The surface this nanobody covers is made of a few strands, the end of a neighbouring helix and the loops that join them, with aromatic and aliphatic side chains lying among charged ones. It belongs to a bacterial MaoC-like domain-containing protein. Every structure and every change in binding we discuss comes from prediction, with nothing measured at the bench.

Here is the target: MQTPPNSWLPLEEFRITPEGRWETRGRFGSHSEWFSGHFDECPLVPGVALLSLAVETVIRQALGTERILKISGFSRVRFKHLVFPDEELVISVAAMTQDPKAELDFYLTCHGEPVVQGLLKVTEEICF

And here is the starting nanobody: QVQLVESGGGLVQPGGSLRLSCAASRSSIRHYGAGWYRQAPGKERESVASHPPDGTTSYADSVKGRFTISRDNAKNTVYLQMNSLKPEDTAVYYCTTSRILRPGPSWGQGTQVTVSS

Predicted starting complex, target first:
Amino acid sequence: MQTPPNSWLPLEEFRITPEGRWETRGRFGSHSEWFSGHFDECPLVPGVALLSLAVETVIRQALGTERILKISGFSRVRFKHLVFPDEELVISVAAMTQDPKAELDFYLTCHGEPVVQGLLKVTEEICF
Amino acid sequence: QVQLVESGGGLVQPGGSLRLSCAASRSSIRHYGAGWYRQAPGKERESVASHPPDGTTSYADSVKGRFTISRDNAKNTVYLQMNSLKPEDTAVYYCTTSRILRPGPSWGQGTQVTVSS
């Protein structure tokens, strides 16, 4: 099953910050399927779309093809700022501990302002 | 715990080229993100180029089209090919690696690049 084209979740400009965080950039275009059947006069990026960008960052940018990493959920998610189509988002992800039930701290910013943050729960599967 | 050693720096004239190497040991870097940073005197360390495990690279605007990051997993080494060098590229260049499920990056000791007539 193919993932949607990058026009939905265009993840670009991967960088390792000095603190070891994995950082990417993305945005949602105004013609994106995320806005189909929603508000014509005042479109907003849905919260679930913002969370999907965080998940995609982990799946696409953080993992090699030989590792299996399961995303089991989110916790402590806080939405702080509205996001409109075509605004650039910076996605930042890092491990909190080296715990086997690893939680990845994530946040997204827009124009330097926090828009959502939380913990992404992950499990690394062992292949035999 | 990945150990990183940079090499390949030196003195070069404007317009010249250098290839920096970052040899990794103690662990394979196959699944690590890699990056090059630089720090000029009196300035903060800045990102120059990055290479995620999946191969999509990125560059600072000031070096796009002139620098290329690459990796050779068989040699456990990350490279920075630097072409069309300018005096403003003068800096200590540092290699870094990181893996998403591990806190903190690994850093090398740095290698000096000087671009001068």
């Amino acid at each position: 099953m193919q993932t949607p084209p990058n026009s939905w979740l265009p993840l670009e400009e991967f960088r390792i910050t000095p603190e070891g965080r994995w950082e990417t950039r993305g945005r949602f275009g105004s013609h994106s399927e995320w806005f189909s059947g929603h508000f014509d006069e005042c479109p907003l990026v849905p919260g679930v779309a913002l969370l999907s960008l965080a998940v995609e960052t982990v799946i696409r940018q953080a993992l090699g093809t030989e590792r299996i990493l399961k995303i089991s959920g989110f916790s402590r998610v806080r939405f702080k700022h509205l996001v409109f189509p075509d605004e650039e988002l910076v996605i930042s992800v890092a491990a909190m501990t080296q715990d086997p039930k690893a939680e990845l701290d994530f946040y997204l910013t827009c124009h330097g302002e926090p828009v959502v943050q939380g913990l992404l729960k992950v499990t690394e599967e062992i292949c035999f | 715990q990945v150990q990183l050693v940079e090499s390949g720096g030196g003195l070069v004239q404007p317009g010249g080229s250098l290839r920096l190497s970052c040899a990794a040991s103690r662990s394979s870097i196959r699944h690590y993100g890699a990056g090059w940073y630089r720090q000029a005197p009196g300035k903060e360390r800045e990102s120059v180029a990055s290479h995620p495990p999946d191969g999509t690279t990125s560059y600072a605007d000031s070096v796009k089209g002139r620098f290329t990051i690459s990796r050779d997993n068989a040699k456990n080494t990350v490279y920075l090919q630097m072409n069309s060098l300018k005096p403003e590229d003068t800096a200590v260049y540092y290699c870094t690696t990181s893996r998403i499920l591990r806190p903190g990056p690994s850093w090398g000791q740095g290698t000096q690049v000087t671009v001068s007539s």

We number straight along each chain, without an antibody numbering scheme. At the outset, the binder's CDR1 lies by target Glu66 and Arg67, CDR2 covers Glu13 and Phe14, and CDR3 reaches across Trp22. Binder Tyr37, in the framework, hydrogen-bonds to target Arg15 and the Ile16 backbone. Each mutant is built on the best design so far and compared with it.

We begin with p.Ile100Ala, in CDR3, and computed binding goes down sharply. The isoleucine rests against target Trp22, Ala62 and Leu104; with alanine, the binder cannot be placed reliably. A lone methyl group probably leaves too much of this hydrophobic patch uncovered, so we keep isoleucine.

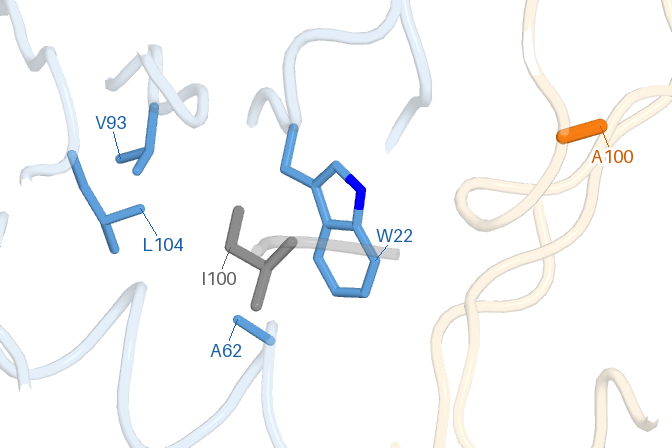
p.Ile100Ala, laid onto the earlier pose near target Trp22, Ala62 and Leu104, with the old side chain gray, the new one orange and target residues blue. Only one of the repeated predictions is pictured each time, with dashes for its possible hydrogen bonds; the discussion ignores those that don't recur across predictions.

At the same position, p.Ile100Leu is a better predicted binder. Leucine retains target Trp22 and meets Val58 and Val93 in place of Ala62 and Leu104, while binder Leu101 picks up Leu104. Moving the branch one carbon outward seems to fit the patch more closely. This becomes the best design so far.

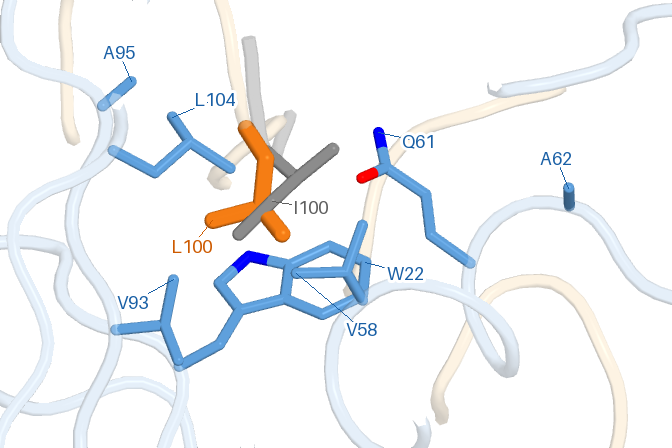
p.Ile100Leu among target Trp22, Val58, Ala62, Val93 and Leu104.

The next mutant combines p.Leu100Asn and p.Pro103Leu, and predicted affinity falls steeply. No dependable pose emerges. Asparagine would put a polar amide where leucine meets target Trp22 and the valines, and losing the proline beside target Gln98 may loosen CDR3. Either could be responsible, and both are dropped.

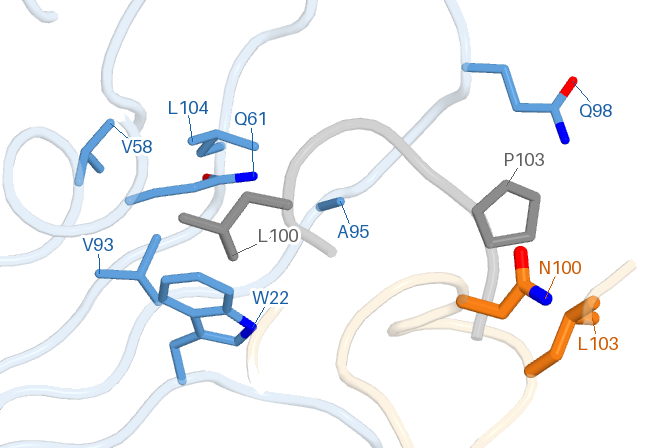
p.Leu100Asn and p.Pro103Leu, laid onto the earlier pose near target Trp22, Val58, Val93 and Gln98.

Pair p.Pro103Leu with p.Arg99Gly, and predicted binding is again much weaker, with the pose uncertain. Binder Arg99 sits near the like charge of target Arg67, but it also forms a salt bridge with Glu124. Glycine removes both and adds flexibility. The shared proline edit is a suspect, though we have not seen it alone.

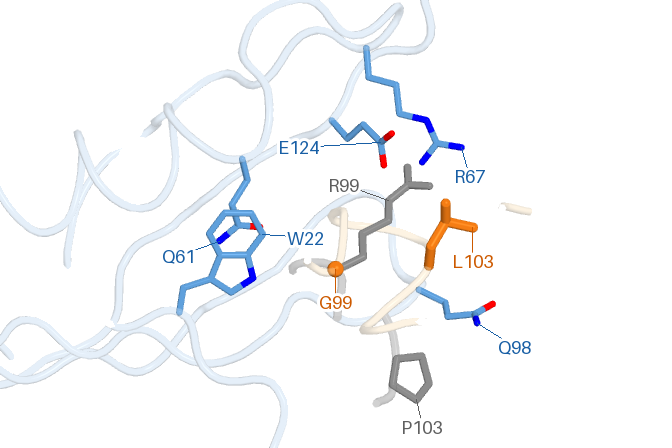
p.Arg99Gly and p.Pro103Leu, with target Arg67, Gln98 and Glu124.

Now take p.Gly33Asp, p.Ser50Gly, p.Asp54Glu and p.Ser98Gly together. This mutant comes out far behind in the prediction and has no trustworthy placement. In the parent, Gly33 grazes target Phe14, Ile16 and Trp22, Ser50 lies on Phe14 and Arg15, Asp54 meets Arg60, and Ser98 hydrogen-bonds to Gly20 and Trp22. Burying a charge at position 33 could be costly, but we cannot separate the edits.

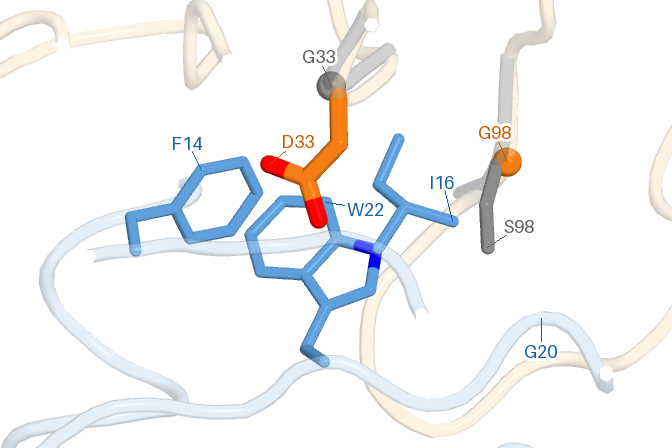
p.Ser98Gly and p.Gly33Asp, laid onto the earlier pose by target Phe14, Ile16, Gly20 and Trp22.

In CDR1, p.His31Asn gives a much poorer predicted binder. Histidine leans on target Arg67, whereas asparagine touches Thr65, and binder Arg99 now presses against Arg67. That meeting of positive charges may hurt, although so small a rearrangement hardly explains so large a drop.

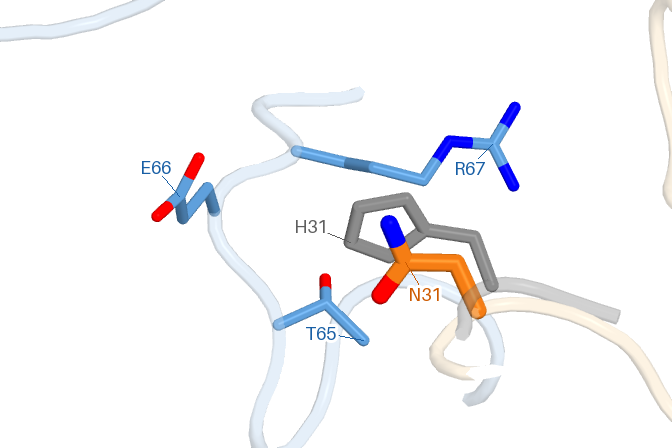
p.His31Asn beside target Thr65, Glu66 and Arg67.

With p.His31Asn and p.Asp54Ser together, computed binding goes up. Asn31 only brushes target Trp22 and Thr65, Ser54 has just a light touch on Arg60 and Leu63 where aspartate rested on Arg60, and binder Ser98 loses a hydrogen bond to Trp22. These contacts offer no obvious reason for a gain. Since Asn31 alone does badly, the serine evidently matters, by itself or in partnership. We carry both edits forward.

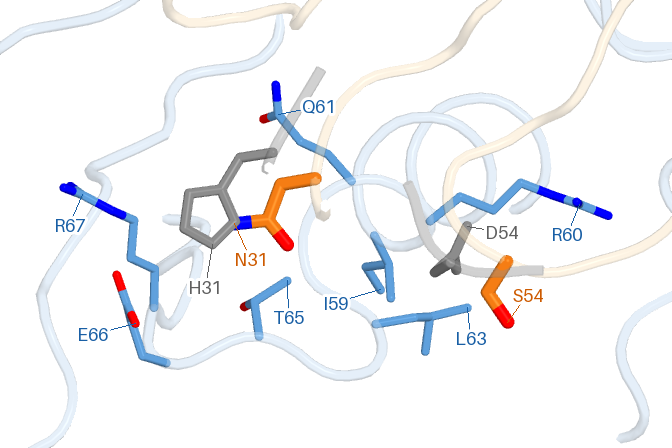
p.Asp54Ser and p.His31Asn near target Arg60, Leu63, Thr65 and Arg67.

Back in CDR3, predicted affinity falls with p.Ser98Gln. Like serine, glutamine contacts target Ile16 and Gly20 and hydrogen-bonds to the Gly20 backbone, but it bonds to Trp22 through its side chain where serine uses its backbone. Binder Arg102 also loses its salt bridge to target Glu124. The longer residue may nudge the loop out of place.

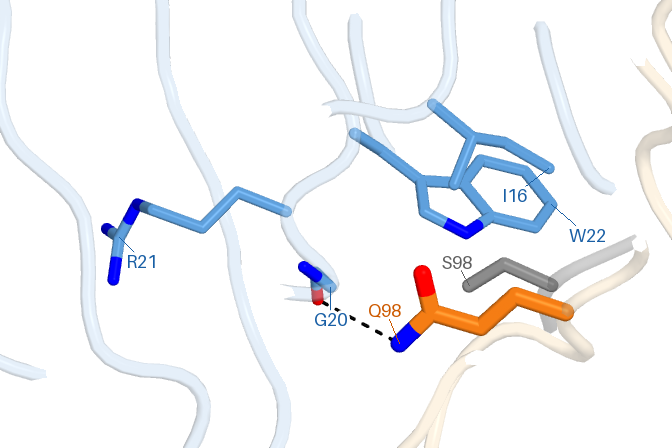
p.Ser98Gln with target Ile16, Gly20 and Trp22.

Going smaller, p.Ser98Gly also comes out behind in the prediction. Glycine scarcely reaches target Ile16 and Trp22, and the hydrogen bonds to Gly20 and Trp22 disappear. Read alongside glutamine, this suggests that the site suits a short polar side chain. Serine stays.

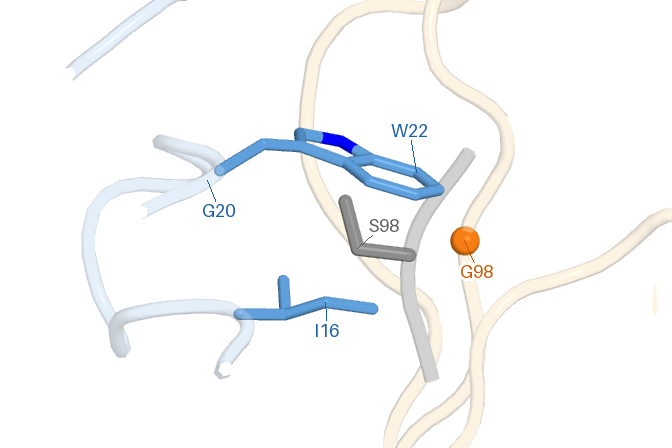
p.Ser98Gly with target Ile16, Gly20 and Trp22.

Our next mutant carries p.Tyr32Ile, p.Leu100Trp, p.Leu101Ala and p.Arg102Glu. Predicted binding is far weaker, and its position on the target is unresolved. Tyr32 has no consistent contact to lose, but tryptophan may overfill the Leu100 site, alanine would shorten the reach to target Leu104, Val122 and Glu124, and glutamate would face Glu124 where arginine forms a salt bridge. We cannot tell which matters most.

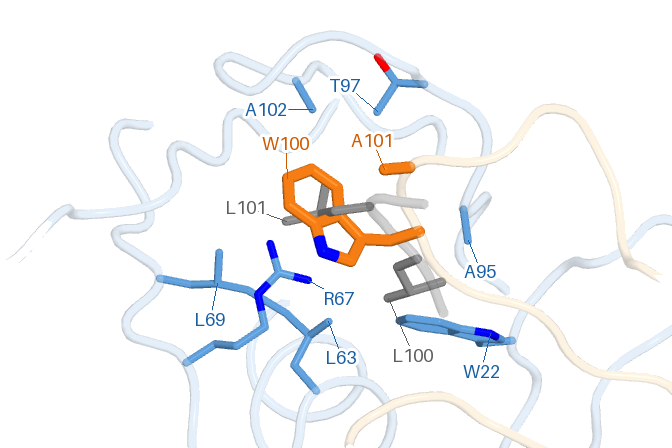
p.Leu100Trp and p.Leu101Ala, with target Trp22, Leu63, Arg67 and Leu69.

Returning to CDR1, p.Asn31Thr is a poorer predicted binder. Threonine settles against target Thr65, which asparagine only skims, and binder Ser98 regains a hydrogen bond to Trp22. However, the bridge from binder Arg102 to target Glu124 goes. The contacts are mixed and give no clear cause.

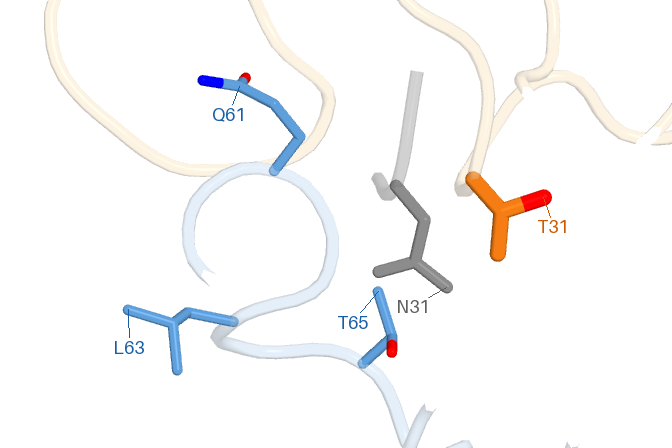
p.Asn31Thr near target Gln61, Leu63 and Thr65.

With p.Asn31Leu, computed binding stays about level. Leucine lies against target Thr65 and Arg67, making more contact than asparagine to no apparent benefit. Extra packing on this polar stretch seems to be worth little, and we retain Asn31.

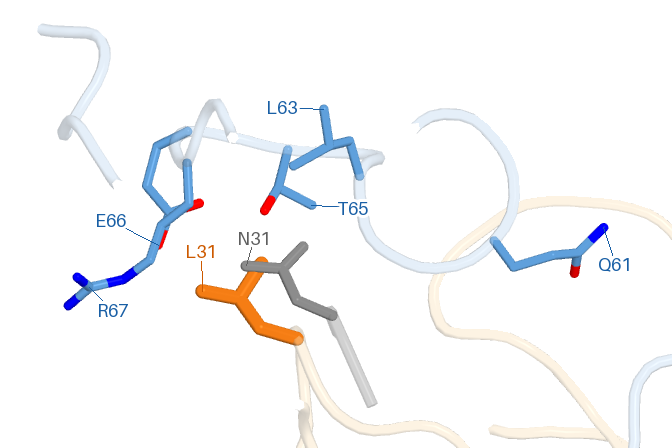
p.Asn31Leu near target Thr65, Glu66 and Arg67.

Combining p.Gly33Ala and p.Pro105Ala leaves predicted affinity essentially unchanged. The new methyl at position 33 nestles against target Phe14, Ile16 and Trp22, while Ala105 keeps only faint contact with Glu19 and Gly20, on which proline rests. The Arg102 bridge to target Glu124 is lost too. Gains and losses may cancel, and the best design so far stands.

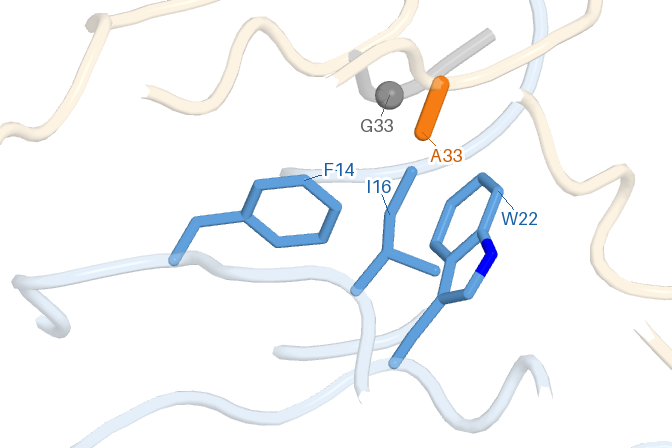
p.Gly33Ala against target Phe14, Ile16 and Trp22.

A longer side chain there, p.Gly33Met, sends computed binding down a long way. Methionine reaches target Phe14, Arg15, Ile16 and Trp22, but binder Ser50 and Pro52 lose their packing on Phe14. The likely lesson is that this space can take a methyl group, while something as large as methionine displaces its neighbours.

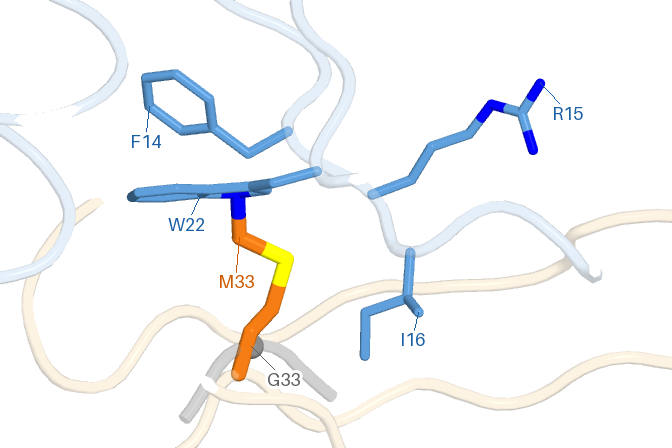
p.Gly33Met against target Phe14, Arg15, Ile16 and Trp22.

For p.Pro105Glu, predicted binding is much weaker. Glutamate hardly touches the target turn from Pro18 to Gly20, and binder Leu100 slips off target Val93. Alanine makes similarly faint contact and is tolerated alongside Ala33, so the negative charge near target Glu19 is a more plausible cause than the missing proline ring.

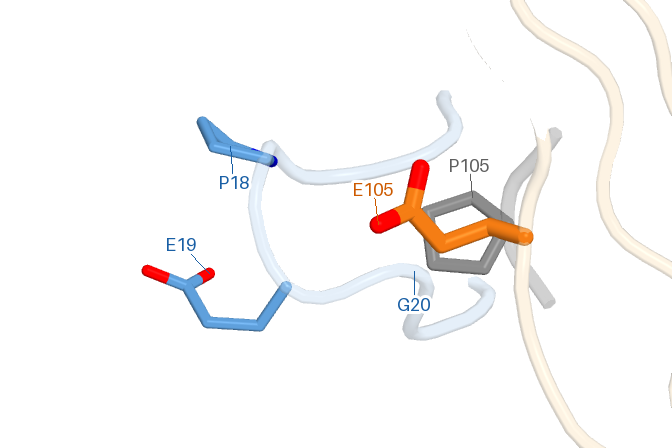
p.Pro105Glu beside target Pro18, Glu19 and Gly20.

Now we combine p.Gly33Ala, p.Ser50Gly, p.Pro52Ala and p.Pro105Ala, and the mutant comes out ahead in the prediction. Ala33 fills in against target Phe14, Ile16 and Trp22, while Gly50 eases off Phe14 and Ala105 off Glu19 and Gly20. Ala52 keeps Phe14 and adds Gln61. Nearby, binder Ser54 gains a backbone hydrogen bond with Gln61, Pro53 meets Thr65, and Asn31 bonds to the Glu66 backbone, although the Leu100 contact with Val93 and the Arg102 salt bridge go.

Ala33 and Ala105 were neutral as a pair, so the CDR2 edits make the difference in this setting, perhaps by letting the loop settle against the helix end. All four enter the best design so far.

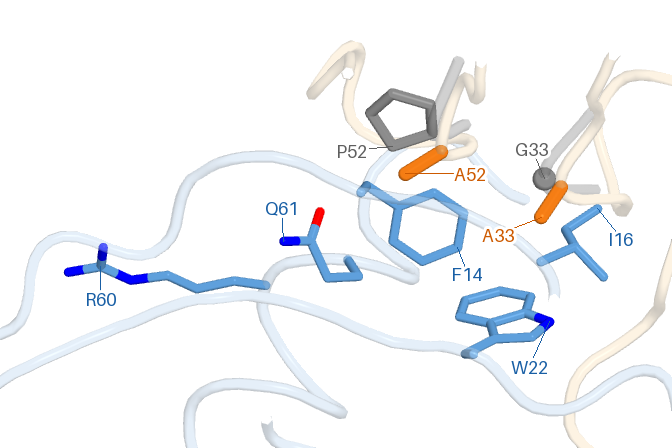
p.Gly33Ala and p.Pro52Ala with target Phe14, Ile16, Trp22 and Gln61.

Further along CDR2, p.Thr56Pro makes predicted affinity fall. Threonine lies across target Glu12, Glu13, Phe14 and Gln61 and hydrogen-bonds to Gln61; proline merely grazes Phe14. Binder Ala52 and Ser54 lose their hold on Gln61 as well. Lacking a hydroxyl and constraining the backbone, proline probably disturbs the whole arrangement, so threonine remains.

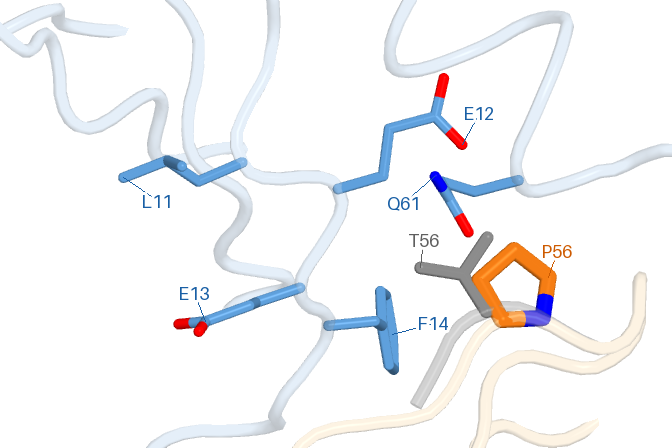
p.Thr56Pro with target Glu12, Glu13, Phe14 and Gln61.

Taken together, p.Asn31Asp and p.Ser54Tyr give a poorer predicted binder. Asp31 exchanges hydrogen bonds to target Glu66 for a salt bridge with Arg67. Tyr54 contacts Leu63 and Gly64 and bonds to the Gly64 backbone, giving up serine's bonds to Gln61 and Leu63. Binder Ala52 and Thr56 also lose interactions with Gln61. The bulky ring may lift CDR2 away, but either edit could contribute, and neither is kept.

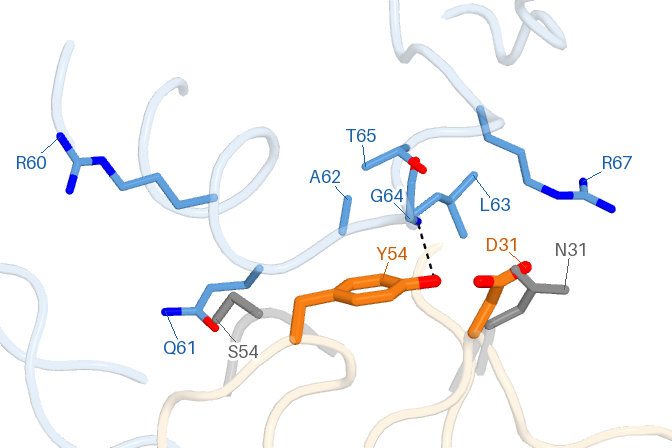
p.Ser54Tyr and p.Asn31Asp near target Gln61, Leu63, Gly64 and Arg67.

That leaves our overall best, which carries p.His31Asn, p.Gly33Ala, p.Ser50Gly, p.Pro52Ala, p.Asp54Ser, p.Ile100Leu and p.Pro105Ala. Its predicted binding is far stronger than that of the starting nanobody, and its interface is modelled with confidence.

Here is its sequence: QVQLVESGGGLVQPGGSLRLSCAASRSSIRNYAAGWYRQAPGKERESVAGHAPSGTTSYADSVKGRFTISRDNAKNTVYLQMNSLKPEDTAVYYCTTSRLLRPGASWGQGTQVTVSS

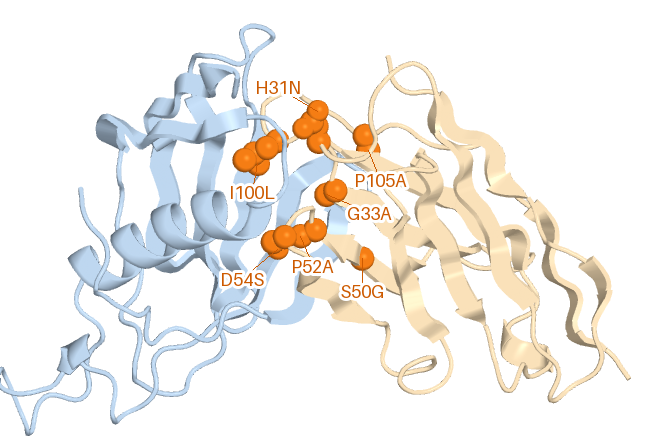
The whole final complex, with the target pale blue, the binder pale orange and the side chains that differ from the start as orange spheres.

So what does this target want? The predictions favor hydrophobic cover, of the right size, around its Phe14, Ile16, Trp22 and Leu104. That means leucine at binder position 100, with Leu101 beside it, and a side chain no larger than alanine at position 33. They favor serine at position 98, hydrogen-bonding to target Gly20 and Trp22.

In CDR2 they favor small residues, Gly50 and Ala52 as a pair, with Ser54 and Thr56 bonding to target Gln61. Position 31 depends on its surroundings: asparagine works in company with Ser54 and ends up bonded to target Glu66. Binder Tyr37 on target Arg15 and Ile16, Ser58 on Phe14, and Lys64 paired with Glu13 also support the modelled interface, although no mutant tests them.

The predictions argue against cutting position 100 back to alanine, adding bulk at 33, lengthening or removing the serine side chain at 98, placing proline at 56, or putting glutamate at 105 next to target Glu19. More tentatively, since those edits came in groups, they discourage replacing Pro103, putting a polar or very large residue at 100, or placing a large ring at 54. Across this surface, they favor side chains that fit while leaving their neighbours' contacts intact.